How does a small protein grip a surface where greasy side chains sit right beside charged ones? Leucines, isoleucines and aromatic rings favor being covered, while neighboring acids and bases need water or a polar partner. That is the problem posed by this largely helical site on a Halobacillus protein containing an RNA polymerase sigma factor 70 region 4 type 2 domain.

The target: MAYIHKRMNNRRHKTFNNYVEYHKDMVYQICFSILGCPLVAEEISISVFHQAYIDLCYEESPSVQKDWLHNEIIYQVFDYFEQEKMSKKHPIDINERNNTTLSNEKLSKNEETLRNTLLSLPLTDRIFIVLRNTCSLSAKEVNKIMNKAAC

The starting 66-residue minibinder: RRRRRFRFRFFRRRHPFLYRYLRYFFSGRGYRFRVRWDAARLARQLIEHLRDARDPELLRVVLAAV

Modelled complex:
């Protein structure tokens, strides 16, 4: 009988579900703010929580704290762009993704200008601004995250 | 050492049920979410970042949008 194994799996699933519910909006908002593409932001968000689930299975829950989460998000953003750089196939057009179905209301002209300005910056600048803005992190904390993720 | 292929490209193939499960957290009708835009806050953060930048044209674009 797998009662003990089933009981442990249920506790881990409940802990993981609470973790996802608590963090999902922040994770998606960071990814979407950096990338501008809803579909890619969704895929990276799912991948981040997949890694959190793996870590939960092999480690105690406290190892997936908020500092870990910021690091994992940015690591997977860098990994996404590294994989895109290595792909010689037709890359996904970000403008086509943004034009198909947006989760946002139509933006004012000023809001669209600000968004386009952010997306025009180099990736590292976008990450810096988004982490400072969305997560209220200091410049020192953001630089630590970016240095660790580039390793 | 790195794990780049396991983290992003192989996830869907190796754990299809977990992928579907996580997708429900983001693919629900209500979760196609407003990323809330605080335009004044974004403008402040862009101005702060751009004041040390070597691109004054972008700074003027942001200032005109405020």
């Amino acid at each position: 009988m797998a009662y003990i194994h089933k009981r442990m799996n249920n506790r881990r699933h409940k802990t993981f579900n609470n973790y996802v519910e608590y963090h999902k909006d922040m994770v998606y908002q960071i990814c979407f703010s950096i990338l501008g593409c809803p579909l890619v932001a969704e895929e990276i968000s799912i991948s981040v929580f997949h890694q959190a689930y793996i870590d939960l299975c092999y480690e105690e829950s406290p190892s997936v704290q908020k500092d870990w989460l910021h690091n994992e998000i940015i690591y997977q953003v860098f990994d996404y762009f590294e994989q895109e750089k290595m792909s010689k196939k037709h890359p996904i057009d970000i403008n086509e993704r943004n034009n198909t179905t947006l989760s946002n209301e139509k933006l004012s002209k000023n809001e669209e200008t600000l968004r386009n300005t952010l997306l025009s910056l180099p990736l590292t600048d976008r990450i810096f601004i988004v982490l400072r803005n969305t997560c209220s992190l200091s410049a020192k904390e953001v630089n630590k995250i970016m240095n660790k993720a580039a390793c | 050492r790195r794990r780049r292929r396991f983290r992003f490209r192989f996830f869907r193939r190796r754990h299809p049920f977990l992928y579907r499960y996580l997708r429900y957290f983001f693919s629900g009708r209500g979760y196609r979410f407003r990323v809330r835009w605080d335009a004044a806050r974004l403008a402040r953060q862009l101005i702060e970042h751009l004041r040390d930048a070597r691109d004054p044209e972008l700074l003027r674009v942001v200032l005109a949008a405020v």

Nothing here was measured; every structure and outcome is a computed prediction. Each round makes replacements in the binder and compares the result with the running best.

True or false: W37F/Q45L strengthens predicted binding.

Prediction: true, binding improves. In the binder's third helix, Q45 only grazes target I129 and R132, whereas leucine rests against target R132 and N133. The smaller loop ring, F37, gives up tryptophan's packing on target L107 and R115. Better helix packing may outweigh that loss, though neither replacement is tested alone. Both carry forward.

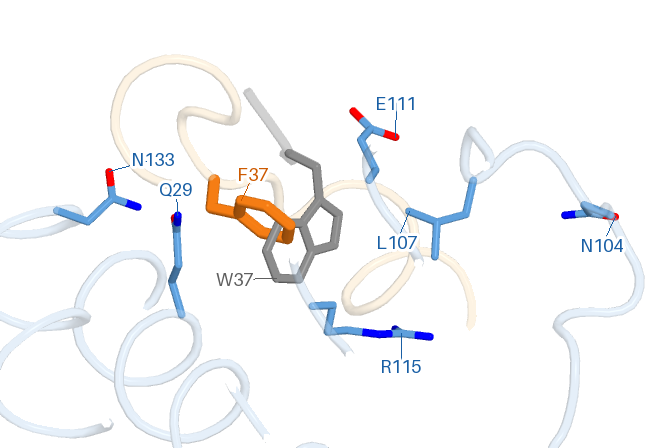
W37F near target L107, E111 and R115, with the old side chain gray, the new one orange and target residues blue. Dashes in these pictures mark polar contacts in a single prediction; the text counts only contacts that most of the models share.

How would you summarise the modelled effect of F11S/A43W?

Prediction: greatly reduced binding. The binder's F11, in the first helix, lies against target S47 and H50, and its A43, in the third, against target L114. The variant cannot be placed with confidence, so its contacts are unknown. Losing a ring or crowding a snug spot could each be responsible.

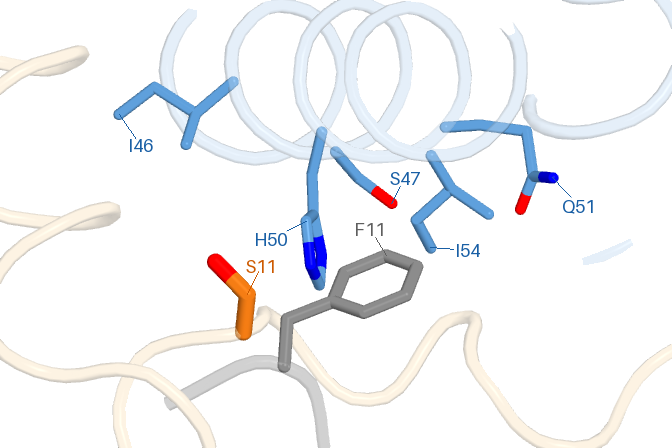
F11S beside target I46, S47 and H50.

Say we build in F25Q/H49L/L58R. Predicted gain, loss, or no real change?

Prediction: gain. In the binder's fourth helix, R58 turns a glancing contact into packing on target T117, S120 and L121, with hydrogen bonds to S120. In the second, Q25 keeps target V20 and hydrogen-bonds to target K24. In the third, L49 covers target L121, D125 and I129 as histidine did, without its hydrogen bond. All three join the running best.

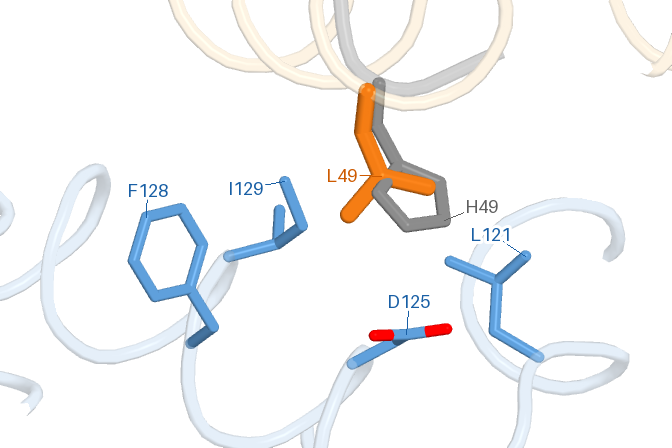
H49L among target L121, D125, F128 and I129.

True or false: R3G/V35T/L49F/R58E improves computed binding.

Prediction: false; binding gets much weaker. The binder's E58 loses arginine's hydrogen bonds to target S120, plausibly because it is shorter and cannot donate them. Loop residues G3 and T35 let go of target Y75 and F32, respectively. F49 keeps leucine's partners, so its ring adds no new ones.

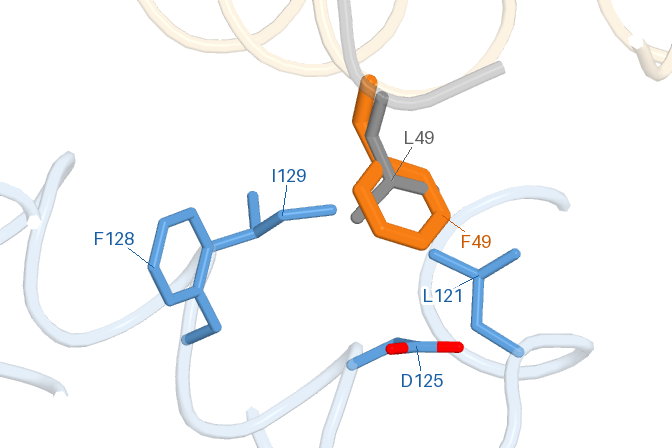
L49F against target L121, D125 and I129.

What is the expected consequence of L18V/R34E?

Prediction: essentially unaltered binding. Valine in the binder's second helix still reaches target F16 and Y53, suggesting that a smaller hydrophobe suffices. The loop's backbone hydrogen bond from position 34 to target Q29 disappears at little apparent cost. The running best stands.

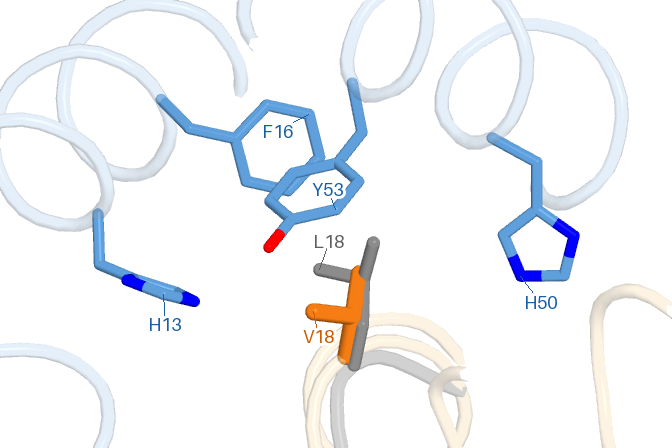
L18V beside target F16 and Y53.

Suppose we try Q25E/R41N. Does modelled binding rise, fall or hold?

Prediction: no real change. The binder's E25 forms a salt bridge with target K24 but sits near the like charge of target E21, so the effects may cancel. In the third helix, N41 keeps a hydrogen bond to target N133 while losing arginine's reach to target S136. Neither is kept.

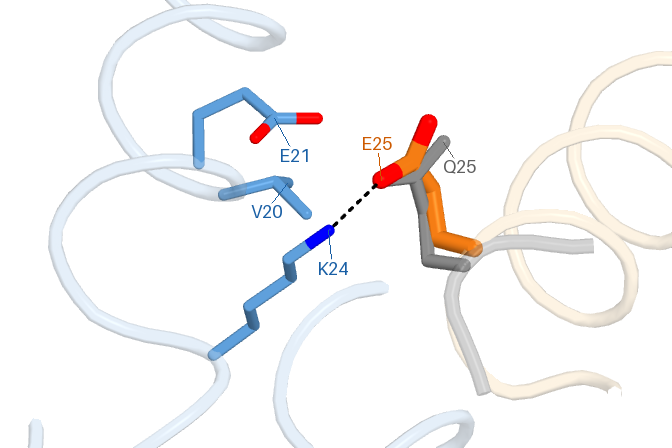
Q25E near target V20, E21 and K24.

True or false: R4L/F8L/R34E tightens predicted binding.

Prediction: true, binding improves. In the binder's first helix, R4 hardly meets the target, but L4 settles on target E43 and I44. L8 adds target I46 to phenylalanine's partners, E43 and S47. E34 makes no lasting contact and was in an earlier neutral pair, so the leucines are the likelier cause. All three carry forward.

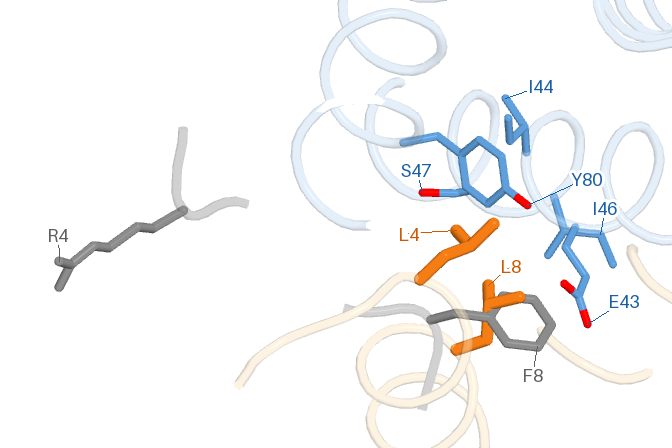
R4L/F8L near target E43, I44, I46 and S47, with the old binder overlaid on the new pose.

How would you sum up the computed effect of S27Y/R32I/F37G/L46Q?

Prediction: sharply reduced binding. The binder's loop loses R32's salt bridge to target E105 and F37's packing on target E111 and R115, while Y27 finds no steady partner. Polar Q46, in the third helix, meets target L118 instead of T117. The binder shifts position, perhaps because its loop has come loose.

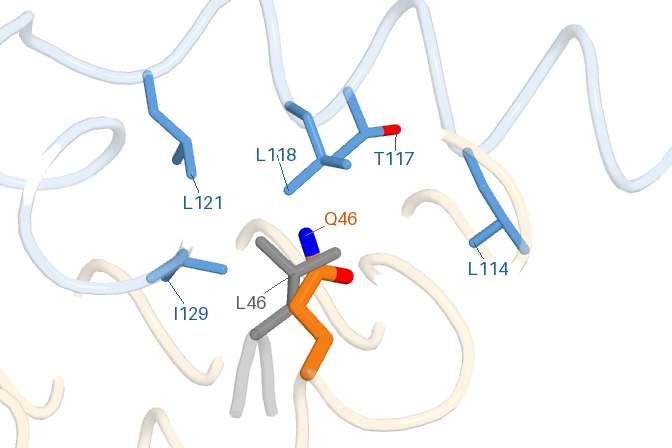
L46Q among target L114, T117 and L118.

Say we introduce R3P/H15R/Y31G/R41N. Predicted gain, loss, or neither?

Prediction: gain. The binder's loop residue H15 has no stable partner here, but the longer arginine hydrogen-bonds to target H50 and lies against target Y53. N41 bonds to target N133 and removes a positive charge beside target R132, though the binder's R44 now sits near it. P3 and G31 only brush the target. Credit cannot be divided, and all four are kept.

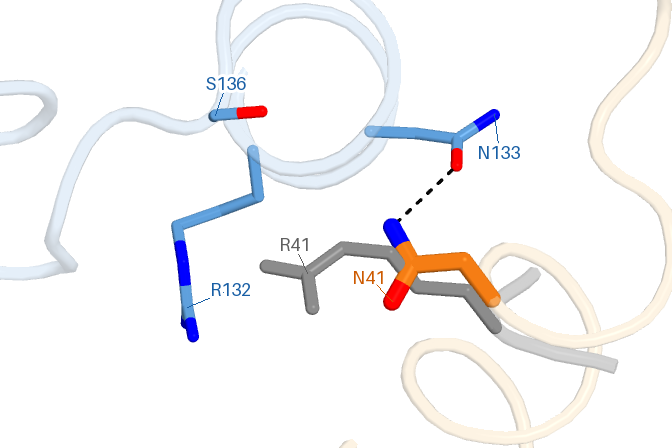
R41N beside target R132, N133 and S136.

True or false: R2E/L4E/A43Q strengthens modelled binding.

Prediction: false; binding weakens. Unlike leucine, the binder's E4 misses target E43 and Y80, and it brings negative charge close to target D79, a likely penalty. E2 loses arginine's light touch on that aspartate, and the binder's R1 loses its hold on target Y75, D79 and Q83. Q43 still packs on target L114.

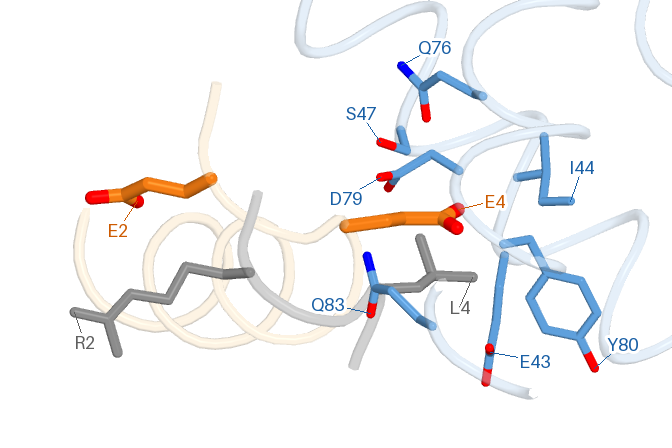
L4E and R2E near target E43, I44, D79 and Y80.

What is the computed consequence of F11Y/L18V/F33P?

Prediction: about the same binding. The binder's Y11 keeps target H50, trading target I46 for S47, and V18 again holds target F16 and Y53. In the loop, P33 covers target Y28 as phenylalanine did. Preserving these partners may explain the tolerance. The running best stays.

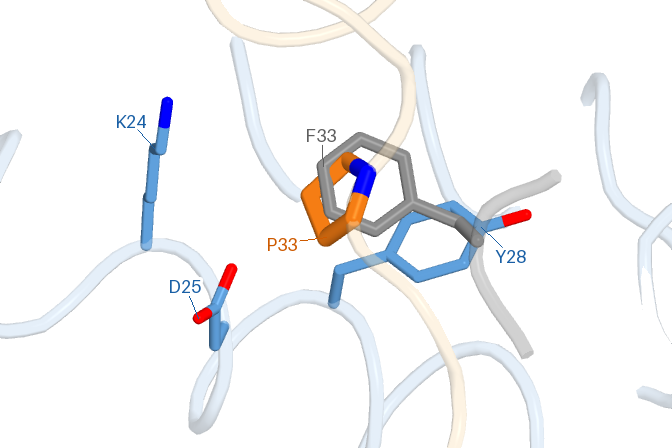
F33P beside target D25 and Y28.

Imagine we make L8H/F37N/R58Y. Expected gain, loss, or no real change?

Prediction: a large loss. The binder's H8 abandons target E43, I46 and S47, and N37 leaves target E111 and R115. Y58 merely skims target S120, where arginine made hydrogen bonds. The pose moves, as might be expected when widely spaced anchors release together.

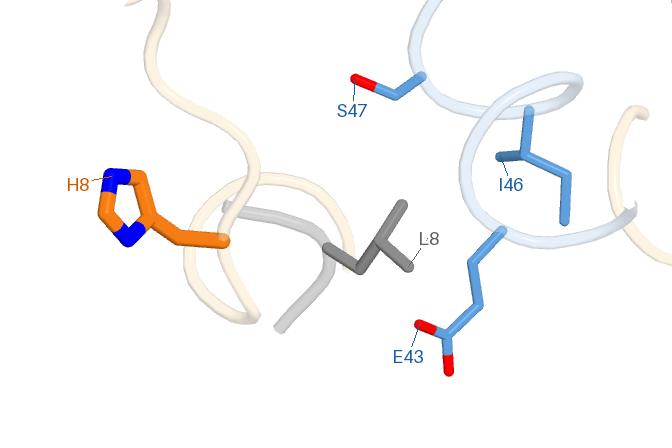
L8H near target E43, I46 and S47.

True or false: L8F/Y19L/R29Y improves predicted binding.

Prediction: false; binding gets weaker. Back at binder position 8, phenylalanine keeps only target E43, suggesting leucine fits better. L19, in the second helix, loosens tyrosine's contact with target I46. In the loop, Y29 exchanges a salt bridge with target D25 for a hydrogen bond and packing on target D25 and Y28, not enough to rescue the set.

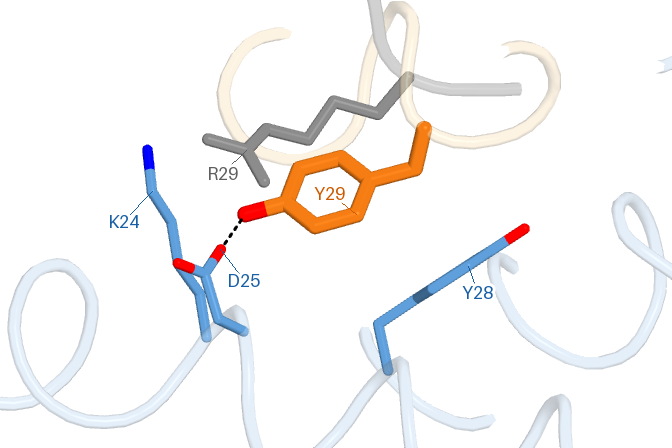
R29Y among target K24, D25 and Y28.

How would you summarise the modelled effect of L4I/A39S/L50F/R58L?

Prediction: reduced binding. The binder's I4 keeps target E43 and I44 but swaps target Y80 for S47. In the third helix, S39 stays peripheral and F50 gains packing on target T117 and L121. L58, however, loses arginine's hold on target S120 and L121, making it a reasonable suspect.

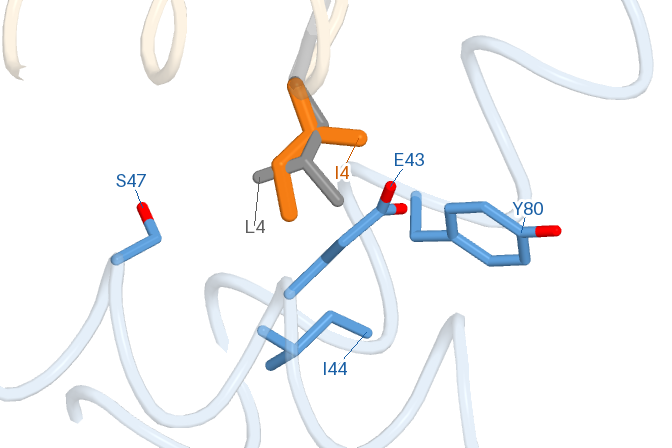
L4I near target E43, I44, S47 and Y80.

Say we engineer in F11M/E34A. Predicted gain, loss, or no real change?

Prediction: no real change. The binder's M11 covers target I46 and H50 just as phenylalanine does, so a ring seems optional there. E34 only grazes target F32, leaving alanine little to lose. Neither is carried forward.

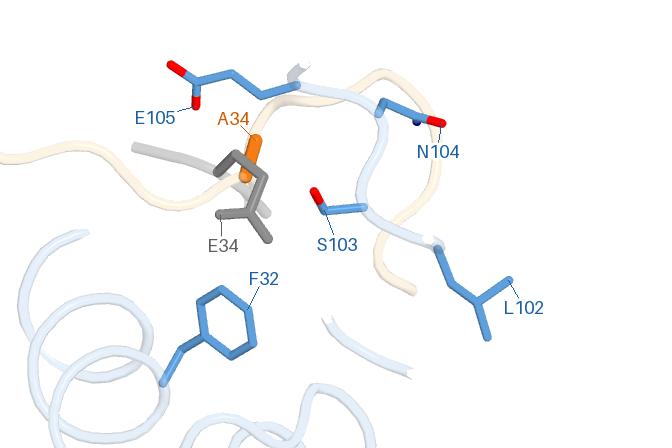
E34A near target F32 and L102.

True or false: F11Y/D38E/N41Y/L42Q strengthens computed binding.

Prediction: false; binding declines. In the binder's third helix, Q42 hydrogen-bonds to target N133 but gives up leucine's packing on target L114, plausibly a poor exchange. Y41 bonds to target R132 instead of N133, E38 stays marginal, and Y11 repeats a contact pattern tolerated earlier.

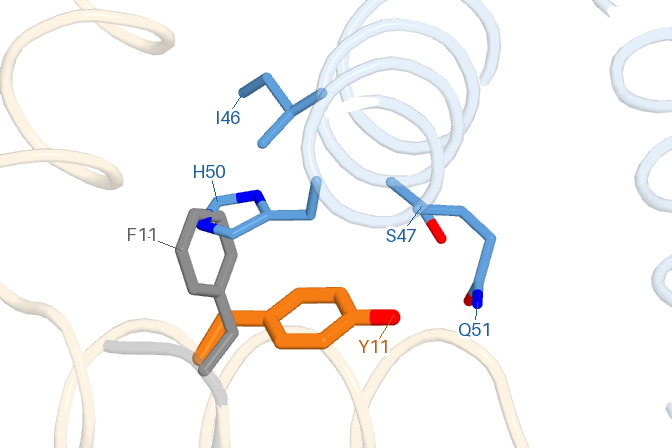
F11Y beside target I46, S47 and H50.

The overall best comes from round 9. It has a confidently modelled interface and is predicted to bind far better than the starting design.

Its sequence: RRPLRFRLRFFRRRRPFLYRYLRYQFSGRGGRFEVRFDAANLARLLIELLRDARDPERLRVVLAAV

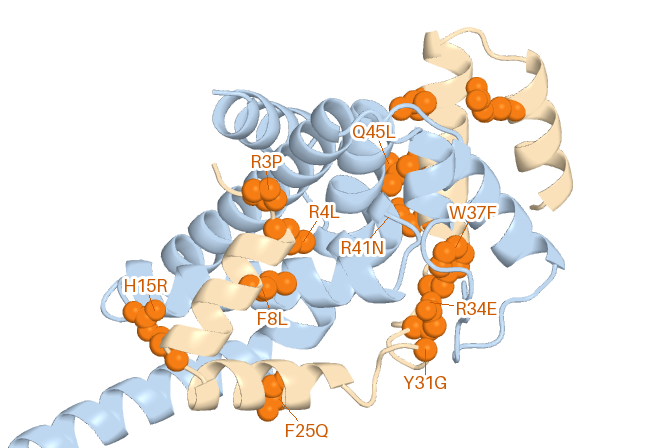
The final complex, with the target pale blue, the binder pale orange and side chains changed from the start as orange spheres.

So what does this target want? Replacements always came in groups, so single-position lessons remain inferences. The predictions favor leucines at binder positions 4 and 8, over target E43, I44 and I46, and a sizeable side chain at 11 (phenylalanine, methionine or tyrosine) against target H50. Leucine or valine serves at 18. Binder L22 and F26, never varied, cover the patch around target I46 and F49.

Farther along, the predictions favor the binder's F37 against target E111 and R115, and its A43 and leucines 42, 45, 46 and 49 along the strip from target L114 to I129. Polar groups seem most useful where they reach a partner: binder R15 to target H50, Q25 to target K24 and especially R58 to target S120, since every variant replacing that arginine fares worse.

The patterns to avoid, by these predictions, are acid near target D79, polar residues in place of the packing leucines, tiny or polar residues at binder 37, serine at 11 and extra bulk at 8 or 43.